The target is a DUF4878 domain-containing protein from Pseudonocardiaceae.

Target sequence: MSTSPRVVLTALLLGSAAALASCGDDEAGGTEAASDAATSATSSSPAPTTTSAQPEPEQLIVDVINGFHRAVDANKGTRACRLLTSELQGVYAQNPGASDCPGGIQQLHDELGKTKLSTLKFASADVEVMKKGKEAVVSHERIAKRNGTNPEKTNSYNLERERGGWKISYIG

Starting minibinder sequence: MERYENGLRVERYVVVVADPDGFDASVGVVEFYPKDDEDLERQVERKYEELKRKHPGKEVELMPLEEYFRRLASIQ

Co-folded model of the target and the binder:
């Protein structure tokens, strides 16, 4: 049973004020109709140029981990939790005294004190993507090597690809 | 670290089940209601064996939830 949040929608849908009949943009203004289009339809060559790169999965994964660390360091629990799978959110929500995932993130932030998770460095080369491209790991050995830390005290990161992007599924 | 809810001792543990190469990790929390520490160890061991049987070939780890959070806060 996944935990769909039963978002309560209560609301009142007051919305029937609908008839904003005028969407407004066709103002009747008597603007001068001098519209000449200075639009230039520029000649575009069909620009194929852009390959602005679609980032590779490994870089997207590094970005997710770094974003989570920045959000924890800034005590932005809602933002941090959106980068976690629902299962891992549930673990944070179970911490004693927390009532939800953001509360668990606040407790982690407080336990870290002056320590900042963002001091850990990650590179795309550390990322292993497997299982049909839907799962990834950044292993504690590779992280420890990059950061000069003890691998036995360094966490690995697991991630899963979801419809909204990569999410962290386990840190440990 | 004893926690009581409704008069019952409750201990929460993080459970991880993953492939041996570290992929496909799934995570959750389980609760135990032990009478004492020795009973807790037996309950944890029985849960571990249950998970190994249900997930043949997988690695299984259980740790107390408070210990998991301390691990997350350590970046040594």

All structures and effects on binding here are a prediction model's presumably reasonable guesses, not measurements.

Round 1 tries Phe69Leu, which is predicted to diminish binding greatly. Phe69, in the binder's second helix, rests against target Tyr92 and Asn95. With leucine the binder cannot be placed reliably, suggesting that this surface needs a broad, flat ring.

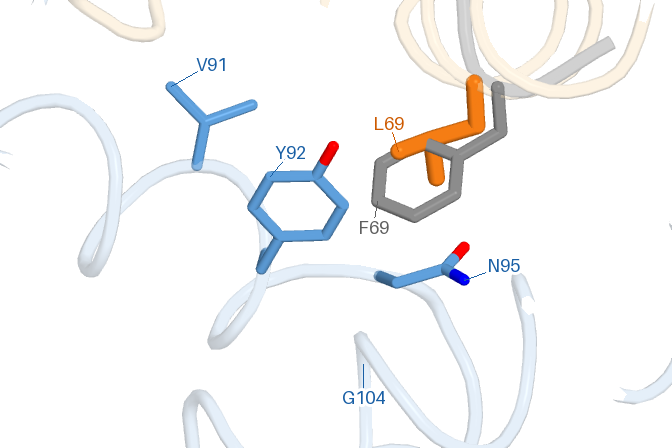
Phe69Leu beside target Tyr92 and Asn95, with the old side chain gray, the new one orange and target residues blue. These views use one predicted model apiece and draw its polar contacts as dashes; a bond that most other predictions lack is treated as absent in the text.

Round 2 tests Phe69Asn, and predicted affinity decreases sharply. No convincing complex emerges. A small polar amide probably cannot replace the ring's packing against target Tyr92.

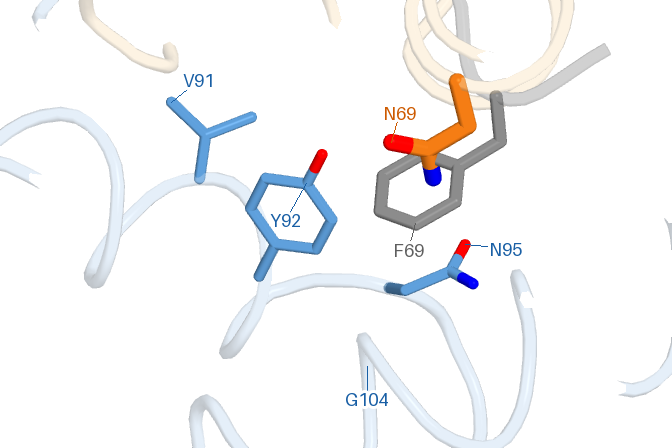
Phe69Asn overlaid on the earlier pose, near target Tyr92 and Asn95.

In round 3, Phe23Tyr + Tyr68Pro + Arg71Glu is strongly disfavored by the calculation. The binder's placement becomes uncertain. Its Tyr68 ordinarily lies against target Val91 and Tyr170 and hydrogen-bonds to the Ile171 backbone. Proline removes that ring and hydroxyl and tends to break helices, making it a plausible but unproven culprit.

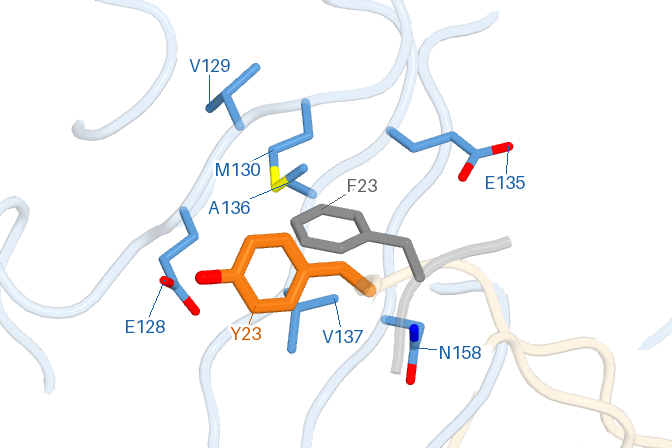
Phe23Tyr overlaid on the earlier pose, near target Glu128, Met130 and Val137.

Round 4, Glu66Val + Tyr68Val + Ala73Tyr, brings a large decrease in predicted affinity. All three sit in the second helix, and no dependable pose remains. Valine cannot supply Tyr68's hydrogen bond, while tyrosine may crowd the spot where Ala73 meets target Glu111 and Leu112.

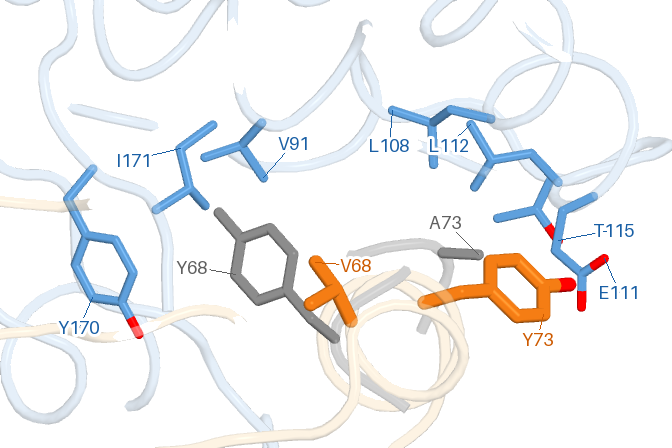
Ala73Tyr and Tyr68Val overlaid on the earlier pose, near target Val91, Leu112 and Tyr170.

Round 5 combines Ala25Thr + Val29Tyr + Phe69Tyr, which the calculation heavily disfavors. In the binder's second strand, Ala25 contacts target Tyr170, and Val29 contacts Val91 and Gln94. Extra bulk there, or the hydroxyl added to Phe69, could explain why the variant lacks a clear docking position.

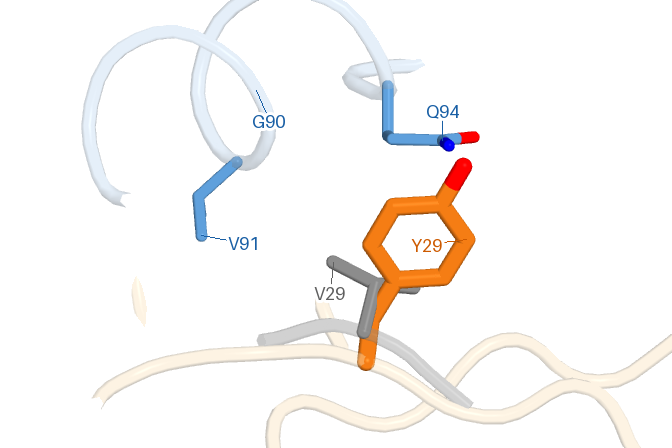
Val29Tyr overlaid on the earlier pose, near target Val91 and Gln94.

Leu65Tyr, in round 6, is predicted to diminish binding severely. Leu65 reaches from the second helix to target Gln94, and replacing it leaves the complex unresolved. The longer, rigid tyrosine probably does not fit.

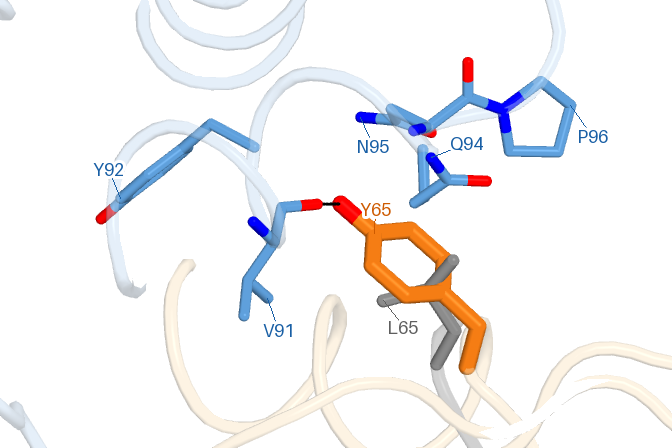
Leu65Tyr beside target Gln94, Asn95 and Pro96.

Round 7 makes Arg12Ser + Phe23Tyr + Leu72Tyr, and predicted affinity decreases steeply. The binder's helical Leu72 normally nestles against target Tyr92 and Ile171, where tyrosine may be too large or polar. Without a trustworthy pose, the other substitutions remain suspects too.

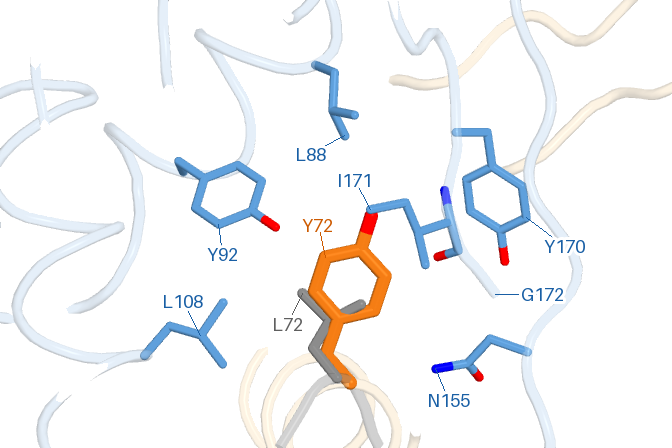
Leu72Tyr overlaid on the earlier pose, near target Tyr92 and Ile171.

In round 8, Gly22Phe + Val27Met + Ala73Trp is strongly disfavored. Binder position 22 keeps its backbone hydrogen bond to target Asn158, but position 27 loses target Glu87. Trp73 meets target Leu108, Leu117 and Ile171 instead of Glu111 and Leu112. The binder moves, separating its Tyr68 from target Tyr170 and its Ile75 from Thr115, so the added bulk seems to displace existing packing.

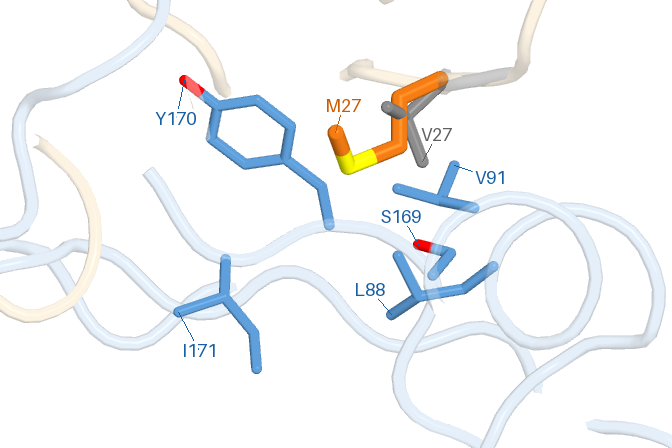
Val27Met near target Leu88, Val91 and Tyr170, with the old binder overlaid on the new pose.

Round 9 introduces Arg12Thr + Arg70Asp + Arg71His, predicted to diminish binding greatly. Binder Arg12 and Arg70 only graze target Gln94 and Glu111, respectively, while Arg71 lies against Gly172. Aspartate might repel Glu111, but the variant's placement is too uncertain to tell.

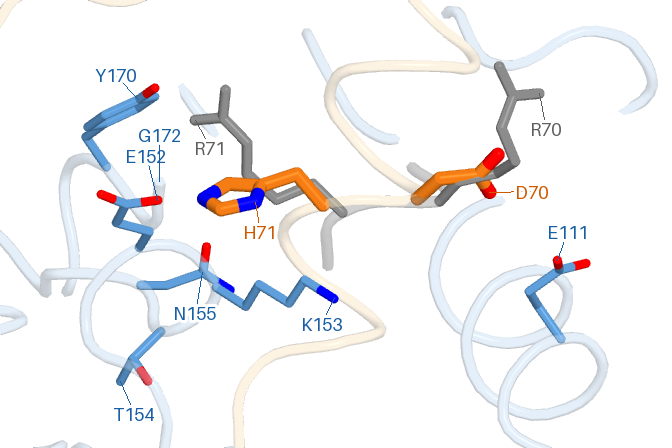
Arg71His and Arg70Asp overlaid on the earlier pose, near target Glu111, Asn155 and Gly172.

With Phe23Tyr + Leu72Val + Ile75Gln in round 10, predicted affinity decreases sharply. No reliable complex is found. Valine shortens the binder's reach toward target Ile171, and glutamine puts a polar group where Ile75 meets target Thr115, Leu117 and Leu120. Both plausibly weaken hydrophobic packing, though neither is tested alone.

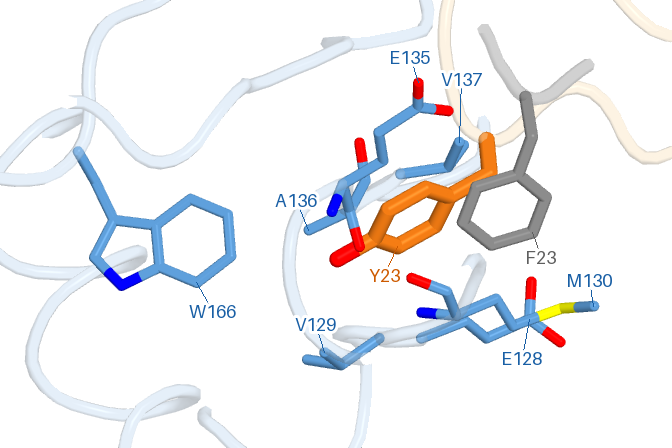
Phe23Tyr overlaid on the earlier pose, near target Met130, Val137 and Trp166.

Round 11 tries Arg3Leu + Phe23Asn + Leu72Met, which is heavily disfavored by the calculation. Phe23, in a binder loop, covers target Glu128, Met130 and Val137. Losing its ring may be why no settled pose appears, although the accompanying substitutions could contribute.

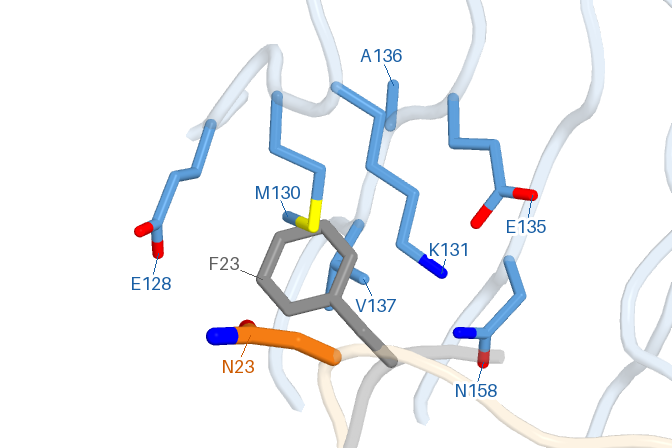
Phe23Asn beside target Glu128, Met130 and Val137.

Round 12, Ala25Ser + Ala73Lys + Ser74Phe, is predicted to diminish binding. Binder Ser25 still touches target Tyr170. Lys73 leaves target Glu111 and Leu112 for Lys153, Thr154 and Asn155, while Phe74 reaches Leu108, Leu117 and Ile171. The shifted binder loses Gly22's hydrogen bond to target Asn158 and Tyr68's packing against Tyr170, apparently a poor trade. The starting sequence remains the working design.

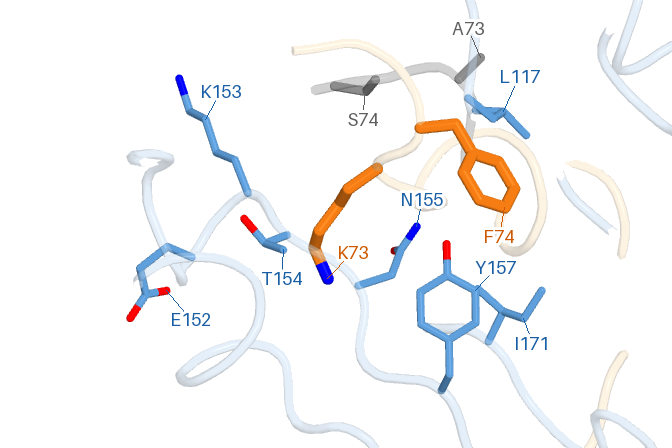
Ala73Lys and Ser74Phe near target Leu117, Lys153 and Ile171, with the old binder overlaid on the new pose.

Round 13 tests Ser26Arg, and predicted affinity increases. Ser26, in the second strand, has no lasting target partner. As the pose adjusts, arginine forms a salt bridge with target Glu87, hydrogen-bonds to the Leu13 backbone and rests against Leu14. Its length and positive charge likely explain the gain, and it enters the working design.

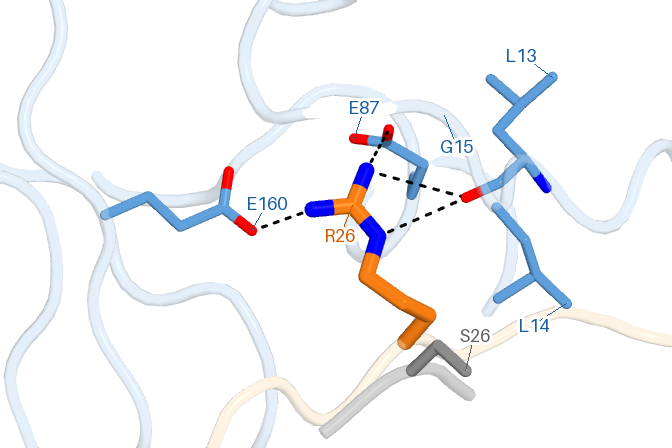
Ser26Arg beside target Leu13, Leu14 and Glu87.

In round 14, Asp24Val + Tyr33His + Met63Ile is predicted to boost binding. The binder's loop residue Asp24 has a backbone hydrogen bond with target Glu135, but also holds like charges close together. Val24 instead packs against target Asn158 and Tyr170, with a backbone hydrogen bond to Asn158. Binder position 33 loses target Arg6, and Ile63 just brushes Tyr170.

The repositioned binder gains a salt bridge from Asp19 to target Lys131, a backbone hydrogen bond from Val27 to Glu87, and contact between Glu61 and target Leu9. Its Gly22, Ala25 and Val27 give up other contacts. Relief of repulsion is an attractive explanation, but no substitution can take sole credit. All three join the working design.

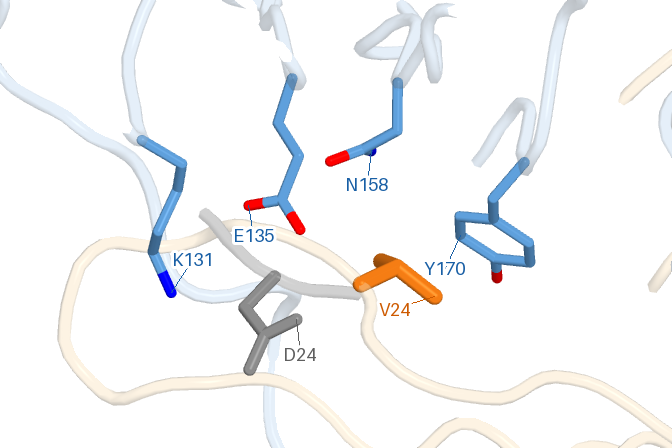
Asp24Val beside target Glu135, Asn158 and Tyr170.

Round 15 makes Glu45Arg, leaving predicted affinity essentially unchanged. Neither side chain at this first-helix position steadily contacts the target, which may explain the indifference despite some rearranged packing elsewhere. The working design keeps Glu45.

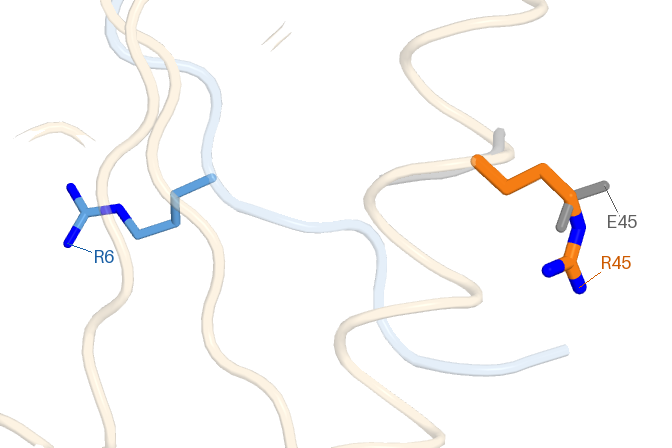
Glu45Arg shown with target Arg6.

Round 16 combines Ala25Val + Glu31Thr + Glu61Arg, which is favored by the calculation. Among these strand residues, Val25 still only skims target Glu87, Thr31 has no steady partner, and Arg61 exchanges target Leu9 for a glancing contact with Tyr170. The pose changes, bringing binder Gln76 onto target Thr149 and taking binder Arg3 off Pro96. These contacts do not clearly explain the gain. All three substitutions are kept.

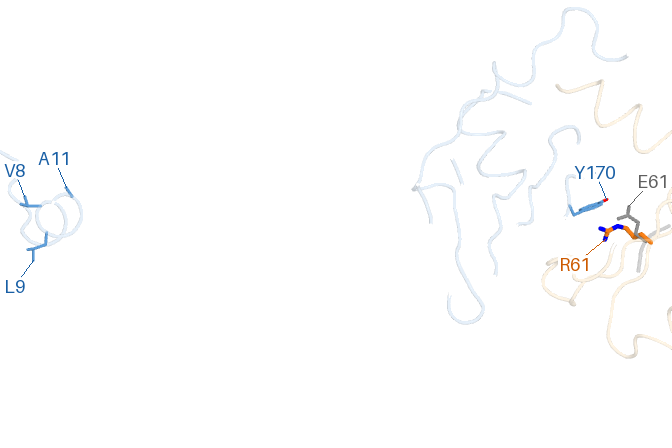
Glu61Arg beside target Leu9 and Tyr170.

The best design overall carries Asp24Val + Ala25Val + Ser26Arg + Glu31Thr + Tyr33His + Glu61Arg + Met63Ile. The calculation favors it strongly over the start and models its interface with confidence.

Final sequence: MERYENGLRVERYVVVVADPDGFVVRVGVVTFHPKDDEDLERQVERKYEELKRKHPGKEVRLIPLEEYFRRLASIQ

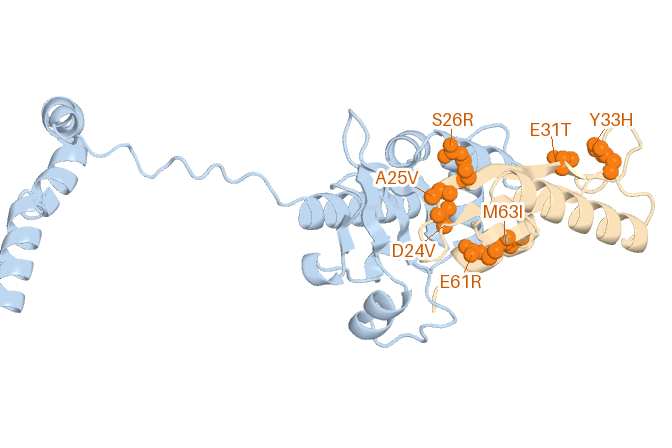
The final complex, with the target pale blue, the binder pale orange and side chains that differ from the start as orange spheres.

The predictions favor a binder that preserves the second helix's close fit: Tyr68 against target Val91 and Tyr170 with its hydrogen bond to Ile171, Phe69 against Tyr92 and Asn95, and Leu65 against Gln94. The evidence is firmest for Phe69 and Leu65, where single substitutions are strongly disfavored. Combined substitutions suggest keeping binder Leu72 aliphatic beside target Ile171, Ala73 small beside Leu112, and Ile75 hydrophobic beside Leu117 and Leu120.

Elsewhere they favor the binder's aromatic Phe23 over target Met130 and Val137, and compact valines at 27 and 29 along Glu87, Val91 and Gln94. A nonpolar residue at binder position 24 appears to suit target Asn158 and Tyr170. Arginine at 26 is favored when introduced, although its salt bridge is not among the final model's main contacts. The changes to avoid, on these predictions, are removing the interface's aromatic rings, enlarging its snugly packed side chains and, more tentatively, placing acidic groups near target Glu111 or Glu135.